# Mutating an antibody Fv against a VapC toxin

How can an antibody grip a surface that water already solvates well? The target, a VapC family toxin from a type II toxin-antitoxin system of the DPANN group, presents helices and loops where tyrosines and aliphatic side chains lie among many charged and polar groups. A binder must cover the nonpolar patches while replacing the water it strips from their neighbors. Every structure and binding effect described here is predicted by computation, not measured.

Target sequence: MKQKYYLDTCIWRDYYENRSDKFRPLGEWALELLNLIIKNKDEILVSELVIKELGTEYSKGRIKDLFEINGVTILFIPTLQQQRFEAIKLSQKRKVHASDALHAVLARDNKAILVSRDNHFLELLDIVDVKKPEDLI

Starting Fv: VH: QVQLVQSGAEVKKPGASVKVSCKASGYTFTKYKIHWVRQAPGQGLEWMGEIDPKDGITNYNEKFKSRVTMTRDTSTSTVYMELSSLRSEDTAVYYCARAEGRFSLDLWGQGTTVTVSS VL: DIQMTQSPSSLSASVGDRVTITCRASQGILNFLAWYQQKPGKAPKLLIYSASKLQTGVPSRFSGSGSGTDFTFTISSLQPEDIATYYCQQFYSRPYTFGQGTKLEIK

Backbone model:
């Protein structure tokens, strides 16, 4: 069974810019995860929400280039109205931003590991499996 | 109109330092990393390092790490590369270049010739 | 560090010829490769990124292919203005190393 990964927007930015901070090679870790996904012939899921969030900083051309990675299977997944409603309720109940809740709902419903560094997902661990790139490689 | 303009040629003695400037115009300075690449006479291109103008974070080629410092001034849209303890083999043309993510250097400065001689 | 080896180091060709330059990486770099043209006394100019994608404004006679370790740059019909030195550069991991260059001359 192929493993599915849902990368949140910050992981895509880490990869695209090869980001680092003083102690952590964030972009290299994101690339290592992509290499593992390629090796295992696993899949990456991309939602409309991830594309929208990337669009706040990157042009359409850059986003297109970002998803054209040799050897990676990228599946573009739809967002259903019922998922939007559930995300709103979850946001209110758990006091998390609605977008974070929608990422979690989309990853859960597609049986994907949500890849993120955002500590807000600690409020959603009962719903979705959340991992950092360095914890998967 | 989109361009990187570098400071002028420098002549230095061994042991001195040089600081080259690179001024960006025509685009949003903080959205693109700036890389530095040098080319010794008759030689190929050598990557020296990069700076993210948004936060000033740098990554240096280990070859230069002990002698190179890259900085930026967002108010003037300018990056600087300083190379200390100069040697004759540091004689080269020094280029700044704008990076398109981790995919290319899509815009280059005109180059700054640094000559190190006794 | 990832070593990038270009072949040939120099070549001469006639106008209208198909020209092929290769670049080999010392380890797999997926498609994180760019090709540059540098004319004498000038800064390099980006031609191709992501191994095969043509930069805006670059003539369609230029193309690139390959992934992993072996990459090819092609000029389909050589023009007089294509006299230059050509470089590949990998963007897979720091330091982002260049090939040693290929000097192209017209016969």
């Amino acid at each position: 069974m192929k493993q599915k990964y849902y990368l949140d927007t910050c992981i895509w930015r880490d990869y695209y810019e090869n980001r680092s901070d003083k102690f952590r090679p964030l972009g290299e870790w994101a690339l290592e995860l992509l290499n593992l996904i390629i090796k295992n012939k696993d899949e990456i899921l991309v939602s409309e929400l991830v594309i929208k969030e990337l669009g706040t900083e990157y042009s359409k051309g850059r986003i297109k280039d970002l998803f054209e990675i040799n050897g990676v299977t990228i599946l573009f997944i739809p967002t259903l109205q019922q998922q939007r409603f559930e995300a709103i309720k979850l946001s209110q109940k758990r006091k998390v931003h609605a977008s974070d809740a929608l990422h979690a709902v989309l990853a859960r419903d597609n049986k994907a590991i949500l890849v993120s560094r955002d500590n807000h997902f600690l409020e959603l661990l009962d719903i979705v499996d959340v991992k950092k790139p360095e914890d998967l490689i | 109109q989109v361009q990187l303009v570098q400071s002028g040629a420098e002549v230095k003695k061994p042991g001195a330092s040089v600081k080259v400037s690179c001024k960006a115009s025509g685009y949003t300075f903080t959205k693109y990393k700036i890389h530095w690449v040098r080319q010794a006479p008759g030689q190929g291109l050598e990557w020296m390092g990069e700076i993210d103008p948004k936060d000033g974070i740098t990554n240096y080629n280990e070859k230069f790490k002990s002698r190179v410092t890259m900085t930026r001034d967002t108010s003037t849209s300018t990056v600087y590369m300083e190379l200390s303890s100069l040697r004759s083999e540091d004689t080269a043309v020094y280029y700044c270049a704008r990076a398109e993510g981790r995919f290319s250097l899509d815009l280059w400065g005109q180059g700054t010739t640094v000559t190190v001689s006794s | 560090d990832i070593q990038m080896t270009q072949s040939p180091s120099s070549l001469s060709a006639s106008v209208g010829d198909r020209v092929t330059i290769t670049c080999r990486a010392s380890q797999g770099i997926l498609n994180f490769l760019a090709w540059y043209q540098q004319k004498p006394g000038k800064a390099p100019k980006l031609l191709i990124y992501s191994a095969s994608k043509l930069q805006t404004g670059v003539p369609s006679r230029f193309s690139g292919s390959g992934s992993g370790t072996d990459f090819t740059f092609t000029i389909s019909s050589l023009q007089p203005e294509d006299i230059a030195t050509y470089y590949c550069q990998q963007f897979y991991s720091r330091p982002y190393t260049f090939g040693q260059g290929t000097k192209l001359e017209i016969k």

Binder residues carry H: (heavy chain) or L: (light chain), and target residues have no prefix. Numbering runs sequentially along each chain. Each mutant is made from and compared with the current lead, initially the starting Fv.

## 1. L:F32L + L:S93R

L:Phe32 in CDR-L1 rests against Tyr15 and Leu31, while L:Ser93 in CDR-L3 has no stable partner. The pair is predicted to improve binding and becomes the current lead. L:Leu32 only grazes Tyr15, but L:Arg93 forms a salt bridge with Glu32, and L:Asn31 gains a hydrogen bond to the Glu68 backbone. These polar gains may outweigh the lost packing.

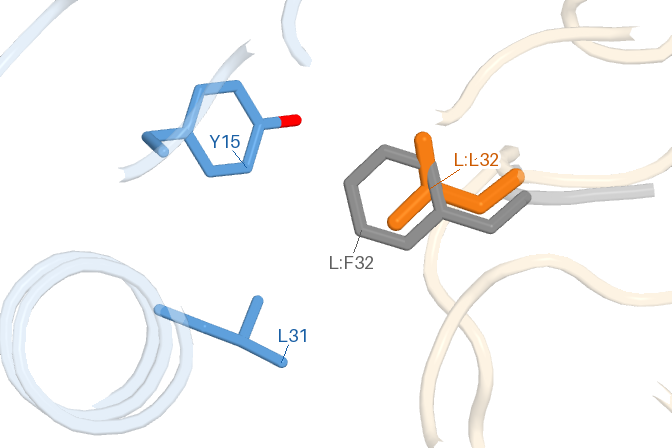
L:F32L near Tyr15 and Leu31, with the old side chain gray, the new one orange and target residues blue. Each close-up shows one of several predicted models, with close polar atoms joined by dashes; only those that persist from model to model count as bonds in the text.

## 2. H:R102K + L:Y49E

H:Arg102 in CDR-H3 lies against Tyr15, Tyr16 and Asn18 and hydrogen-bonds to the target backbone; framework L:Tyr49 hydrogen-bonds to Asp65. Computed binding is essentially unchanged, so the lead stays. Lysine keeps the tyrosine packing and the main-chain bond with Tyr16, but not the bond to Tyr15. L:Glu49 pairs with Arg62 yet sits near Asp65, so attraction and repulsion may cancel.

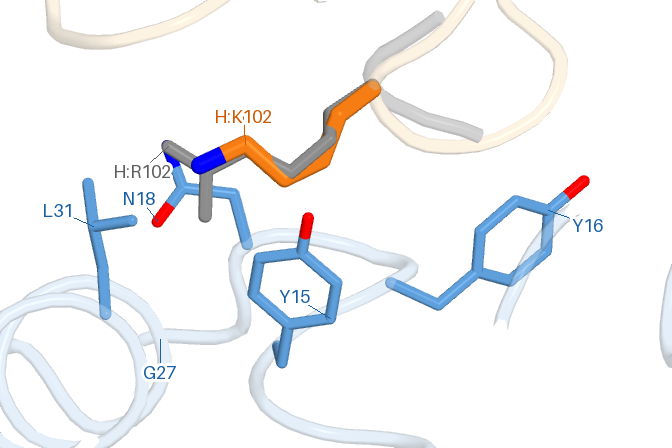
H:R102K with Tyr15, Tyr16 and Asn18.

## 3. H:G101Y + L:L30V

H:Gly101 in CDR-H3 just brushes Tyr16, and L:Leu30 in CDR-L1 skims Leu31, Asn35, Ile38 and Asn70. This mutant is computed to be unfavorable. H:Tyr101 reaches Tyr16, Glu17 and Tyr58, but H:Glu100 loses its hydrogen bond to Tyr16, and H:Arg102 its packing there. The ring may gain contacts at its neighbors' expense.

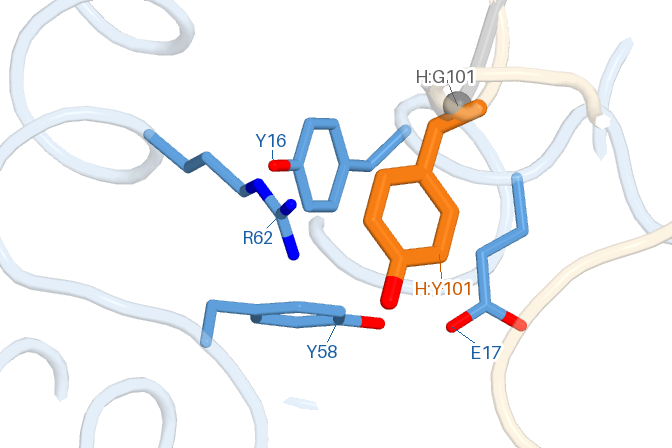
H:G101Y with Tyr16, Glu17 and Tyr58.

## 4. H:G101R + L:R93P

H:Gly101 makes little contact, whereas L:Arg93 holds the salt bridge to Glu32. Computed binding goes down. H:Arg101 pairs with Glu17, but proline gives up the Glu32 bridge, and the hydrogen bonds from H:Glu100 to Tyr16 and from L:Tyr49 to Asp65 disappear. Either mutation could be responsible.

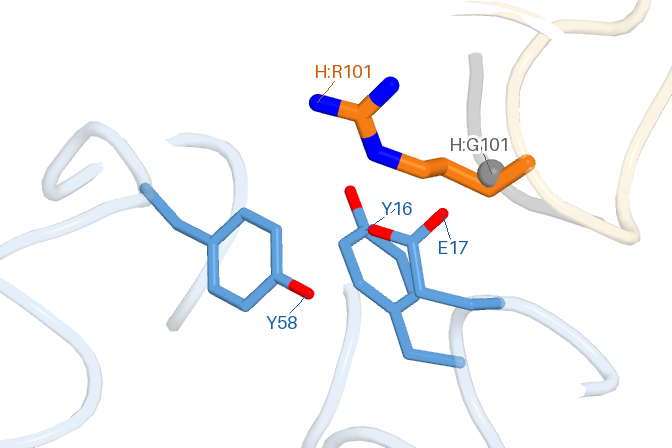
H:G101R with Tyr16, Glu17 and Tyr58.

## 5. H:R102Y + L:R94S

H:Arg102 engages Tyr15, Tyr16 and Asn18, while L:Arg94 in CDR-L3 leans on Asn18 and hydrogen-bonds to its backbone. Replacing both is predicted to impair binding severely. The model yields no reliable placement for this mutant, so there are no new contacts to interpret. Losing arginine hydrogen-bond donors around Asn18 is one possible cause.

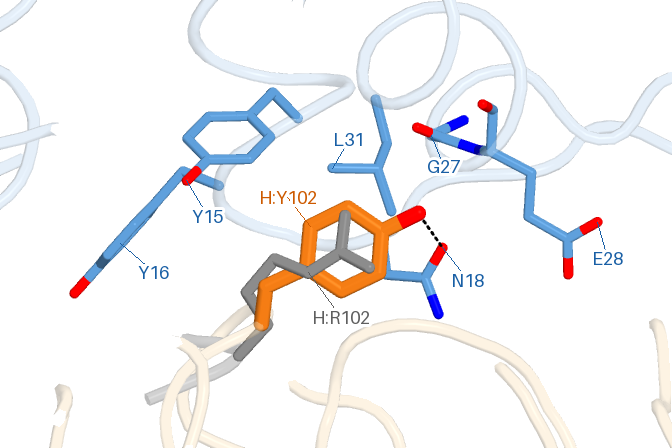
H:R102Y with Tyr15, Tyr16, Asn18 and Gly27.

## 6. H:Y32H + H:E100A

H:Tyr32 in CDR-H1 has no lasting contact in the current lead. H:Glu100 in CDR-H3 hydrogen-bonds to Tyr16 and forms a salt bridge with Arg62. Computed binding goes up, and both mutations are carried forward. H:His32 merely grazes Arg62, as H:Ala100 does Tyr16, so the contacts do not explain the gain. Perhaps desolvating the glutamate costs more than its interactions repay.

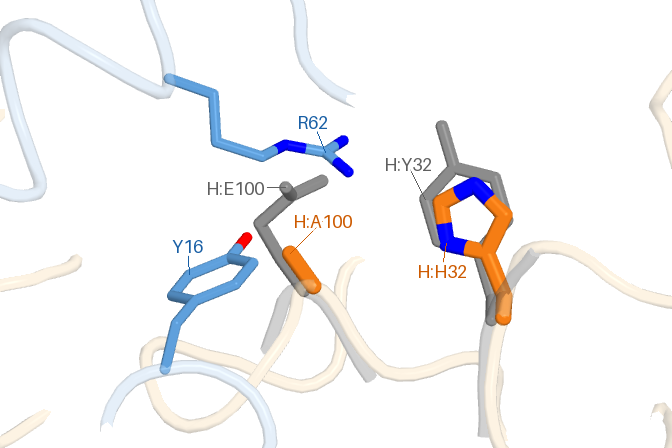
H:Y32H + H:E100A with Tyr16 and Arg62.

## 7. H:D55N + H:S104G

Neither H:Asp55 in CDR-H2 nor H:Ser104 in CDR-H3 touches the target consistently. The combination is computed to be favorable and becomes the current lead. H:Asn55 only brushes Ser20, and H:Gly104 has no steady partner. However, the H:Ala100 backbone now hydrogen-bonds to Tyr16, and H:Arg102 trades its Tyr16 packing for bonds to Asn18 and the Gly27 backbone. Glycine may let CDR-H3 settle differently, though removing a negative charge could also help.

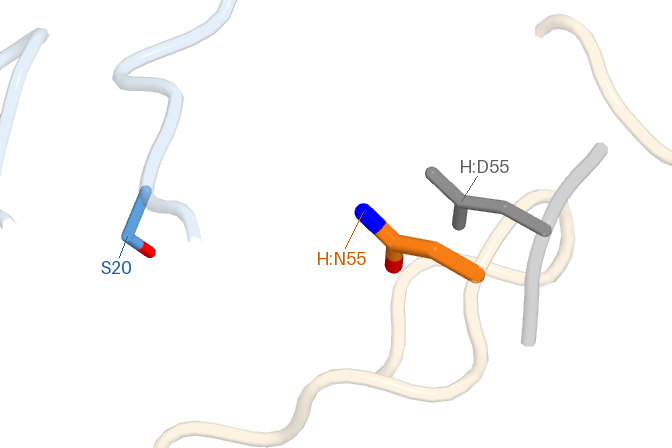
H:D55N with Ser20.

## 8. H:G101H + H:R102N

H:Gly101 lightly touches Tyr16 and Glu17, while H:Arg102 hydrogen-bonds to Asn18 and the backbones of Tyr15, Tyr16 and Gly27. Computed binding goes down sharply. H:His101 lies against Tyr16 and Arg62, but H:Asn102 only skims Tyr16 and Asp65, and the H:Ala100 backbone bond is lost. Asparagine is probably too short to replace arginine, and histidine may also displace the loop.

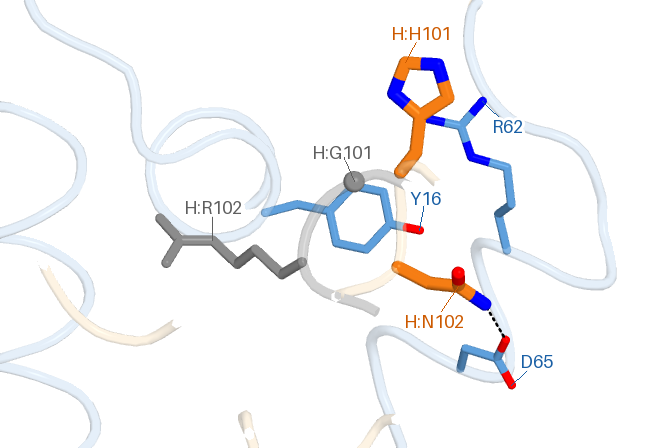
H:G101H + H:R102N with Tyr16, Arg62 and Asp65, the old binder overlaid on the new pose.

## 9. L:L32F + L:Y92R

L:Leu32, which grazes Tyr15, reverts to phenylalanine. L:Tyr92 in CDR-L3 covers Leu31 and hydrogen-bonds to Asn35. The mutant is computed to be strongly unfavorable. L:Phe32 regains its original packing, and L:Arg92 pairs with Glu28 while still touching Leu31. The Asn35 bond goes, as do those from H:Lys33 to Asn18 and H:Arg102 to Gly27, suggesting a wider disturbance that the new salt bridge cannot repay.

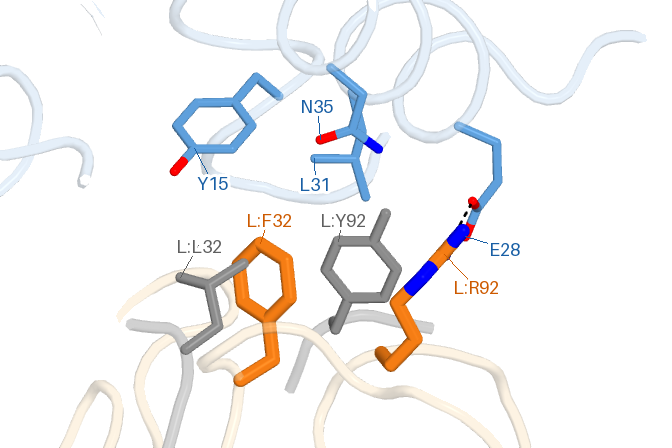
L:L32F + L:Y92R with Tyr15, Glu28, Leu31 and Asn35.

## 10. L:R94P + L:Y96A

Both CDR-L3 residues hydrogen-bond to Asn18, and L:Arg94 also pairs with Glu28. The mutations are predicted to leave binding about the same and are not kept. Proline makes only glancing contact, and alanine nothing steady. L:Arg93 picks up a salt bridge with Glu28, which may compensate.

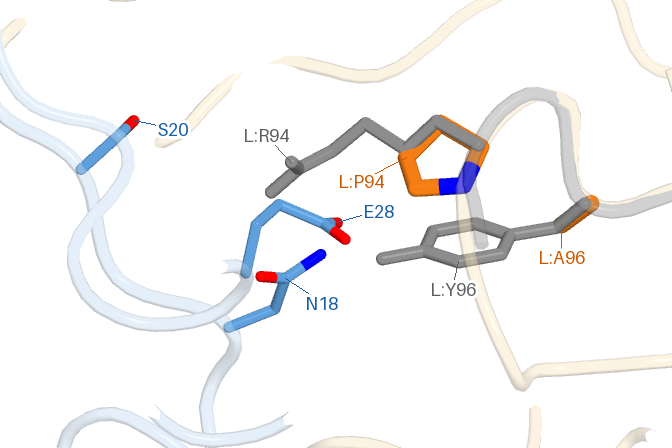
L:R94P + L:Y96A with Asn18, Ser20 and Glu28.

## 11. H:I57F + L:L32R

H:Ile57 in CDR-H2 rests on Asp21, and L:Leu32 sits at the edge of Tyr15. Computed binding holds level, leaving the lead in place. H:Phe57 extends the packing to Lys22, while L:Arg32 only brushes Tyr15 and Glu68. Extra contact with a flexible, charged loop is probably worth little.

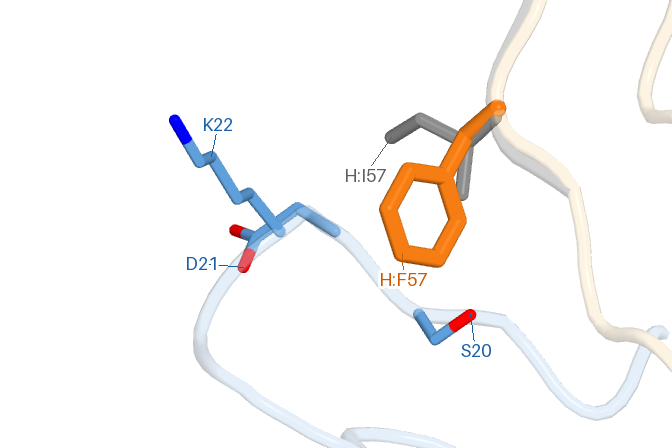
H:I57F with Ser20, Asp21 and Lys22.

## 12. H:R102H + L:Y92F

H:Arg102 links Tyr15, Tyr16, Asn18 and Gly27, while L:Tyr92 meets Leu31 and Asn35. This pair is predicted to impair binding greatly. Histidine keeps the backbone bonds to Tyr15 and Tyr16 but loses the hydrogen bonds to Asn18 and Gly27. Phenylalanine still covers Leu31 but has no hydroxyl for Asn35. Much of the packing survives, which points to the missing hydrogen bonds without showing which mutation costs more.

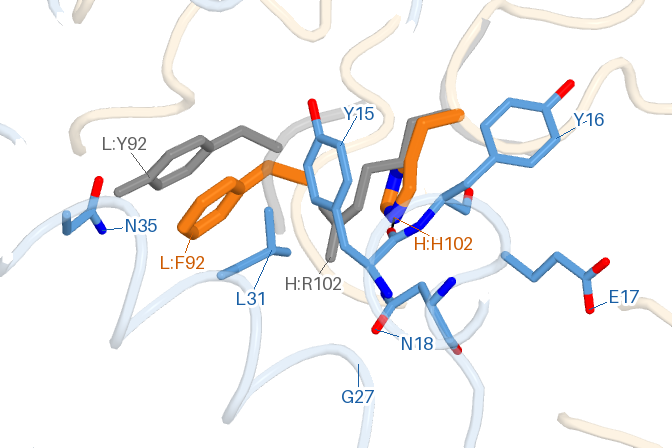
H:R102H + L:Y92F with Tyr15, Asn18, Gly27, Leu31 and Asn35.

## 13. L:R94D + L:Y96E

Acids replace L:Arg94, the partner of Glu28 and Asn18, and L:Tyr96, which also bonds to Asn18. The change is computed to be roughly neutral, and the lead stands. L:Asp94 sits near the like-charged Glu28, and L:Glu96 hardly reaches Asn18. The contacts do not account for this tolerance; the original interactions may simply contribute little.

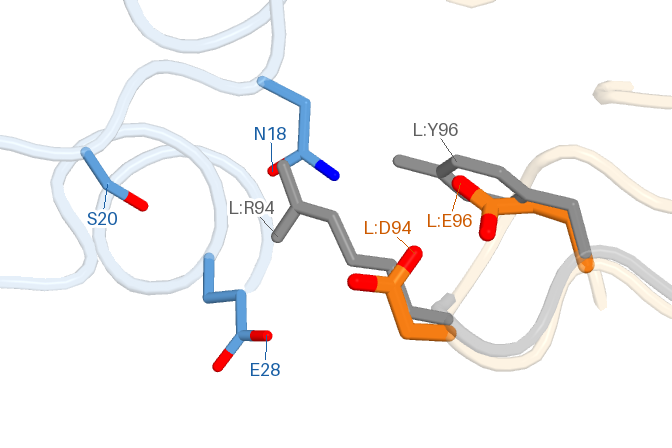
L:R94D + L:Y96E with Asn18, Ser20 and Glu28.

## 14. H:F103V + L:Y96L

H:Phe103 in CDR-H3 spans Tyr16, Arg62 and Asp65, and L:Tyr96 bonds to Asn18. With both replaced, computed binding goes down. Valine scarcely reaches Tyr16, leucine has no stable contact, and the H:Ala100 backbone bond is lost. Since earlier mutants tolerate losing L:Tyr96, removal of the phenylalanine ring is the likelier cause.

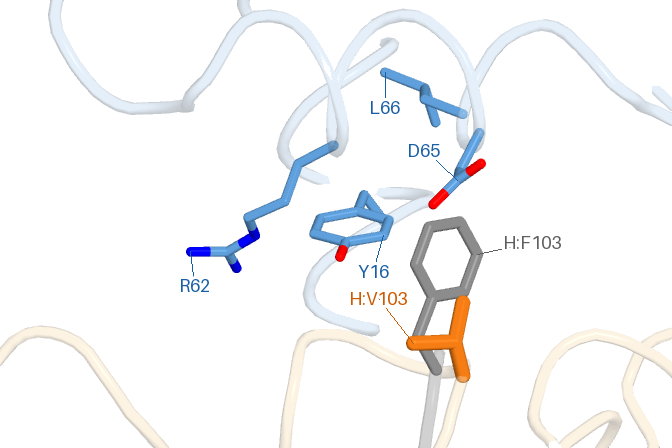
H:F103V with Tyr16, Arg62, Asp65 and Leu66.

## 15. H:N55Q + L:L30N

H:Asn55 brushes Ser20, and L:Leu30 loosely borders residues including Ile38 and Asn70. Predicted binding is about the same, so neither mutation is adopted. Glutamine finds no steady partner. L:Asn30 rests on Asn70 and hydrogen-bonds to its backbone, but framework L:Ser67 loses its packing there, so one contact may simply replace another.

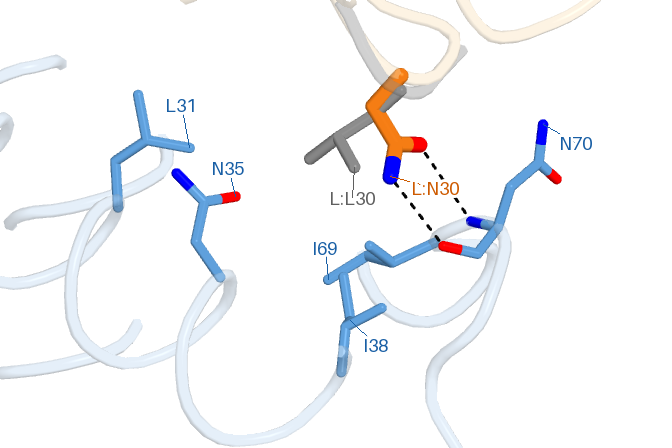
L:L30N with Asn35, Ile38, Ile69 and Asn70.

## 16. H:I57H + H:A100Y

H:Ile57 contacts Asp21, and H:Ala100 bonds to Tyr16 through its own backbone. Together the mutations are computed to be unfavorable. Histidine lets go of Asp21. H:Tyr100 lies against Arg62 and hydrogen-bonds to Asp65, but the Tyr16 bond disappears, along with those from H:Arg102 to Asn18 and Gly27. The bulky ring plausibly shifts CDR-H3.

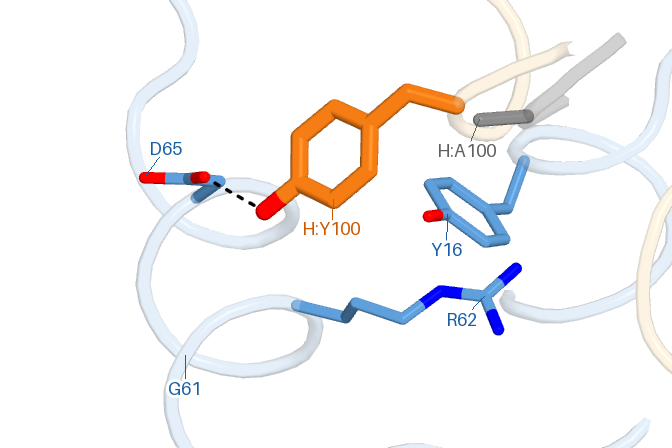
H:A100Y with Tyr16, Arg62 and Asp65.

## 17. H:F103L + L:Y92E

H:Phe103 covers Tyr16, Arg62 and Asp65, while L:Tyr92 engages Leu31 and Asn35. The mutations are predicted to impair binding. Leucine retains only the Tyr16 contact, and glutamate stays on Leu31 without bonding to Asn35. Reduced coverage and an added acid near an acidic helix could both contribute.

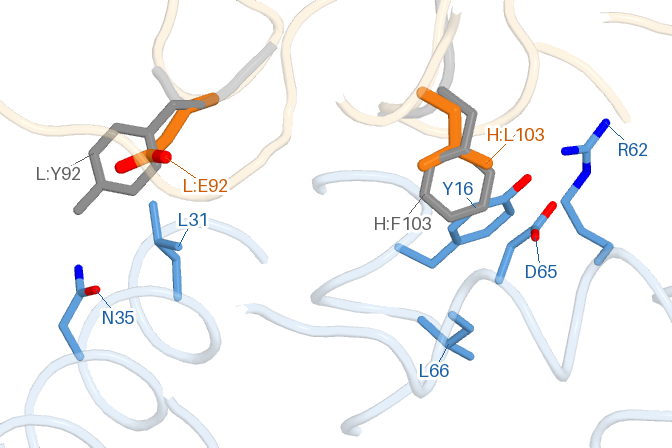
H:F103L + L:Y92E with Tyr16, Leu31, Asn35, Arg62 and Asp65.

## The final design

The best design is mutant 7, which carries H:Y32H + H:D55N + H:E100A + H:S104G + L:F32L + L:S93R. It is predicted to bind far better than the starting Fv, and its interface is modelled with confidence.

Final Fv: VH: QVQLVQSGAEVKKPGASVKVSCKASGYTFTKHKIHWVRQAPGQGLEWMGEIDPKNGITNYNEKFKSRVTMTRDTSTSTVYMELSSLRSEDTAVYYCARAAGRFGLDLWGQGTTVTVSS VL: DIQMTQSPSSLSASVGDRVTITCRASQGILNLLAWYQQKPGKAPKLLIYSASKLQTGVPSRFSGSGSGTDFTFTISSLQPEDIATYYCQQFYRRPYTFGQGTKLEIK

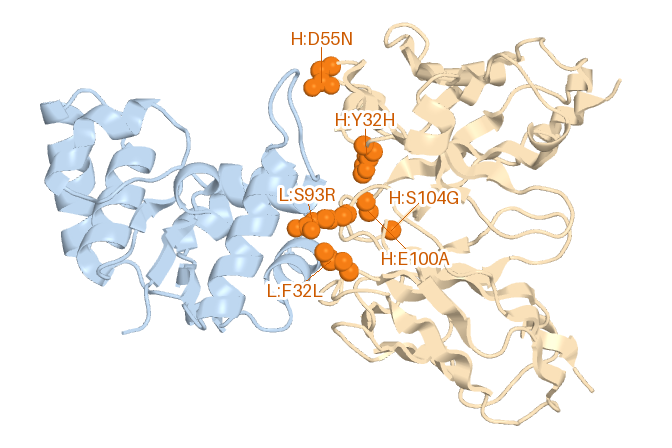
The final complex, with the target pale blue, the binder pale orange and side chains that differ from the start as orange spheres.

## What this target wants from a binder

Because mutations come in pairs, preferences at single positions are inferences. The predictions favor a CDR-H3 seated against the stretch from Tyr15 to Asn18, with a long, positively charged donor at H:102. Arginine reaches several backbone groups and lysine appears tolerated, whereas mutants with tyrosine, asparagine or histidine fare far worse. Nearby, they favor small residues at H:100, H:101 and H:104, and phenylalanine at H:103 to span Tyr16, Arg62 and Asp65.

On the light chain, they favor L:Tyr92, which offers a ring to Leu31 and a hydroxyl to Asn35, and L:Arg93 opposite Glu32. L:94 and L:96 accept very different side chains despite their contacts. H:Lys33, H:Asn59 and L:Lys53 add polar contacts whose importance is untested.

The predictions argue against bulk at H:100 or H:101, smaller aliphatic residues at H:103, and any new contact gained at the expense of the hydrogen bonds around H:Arg102.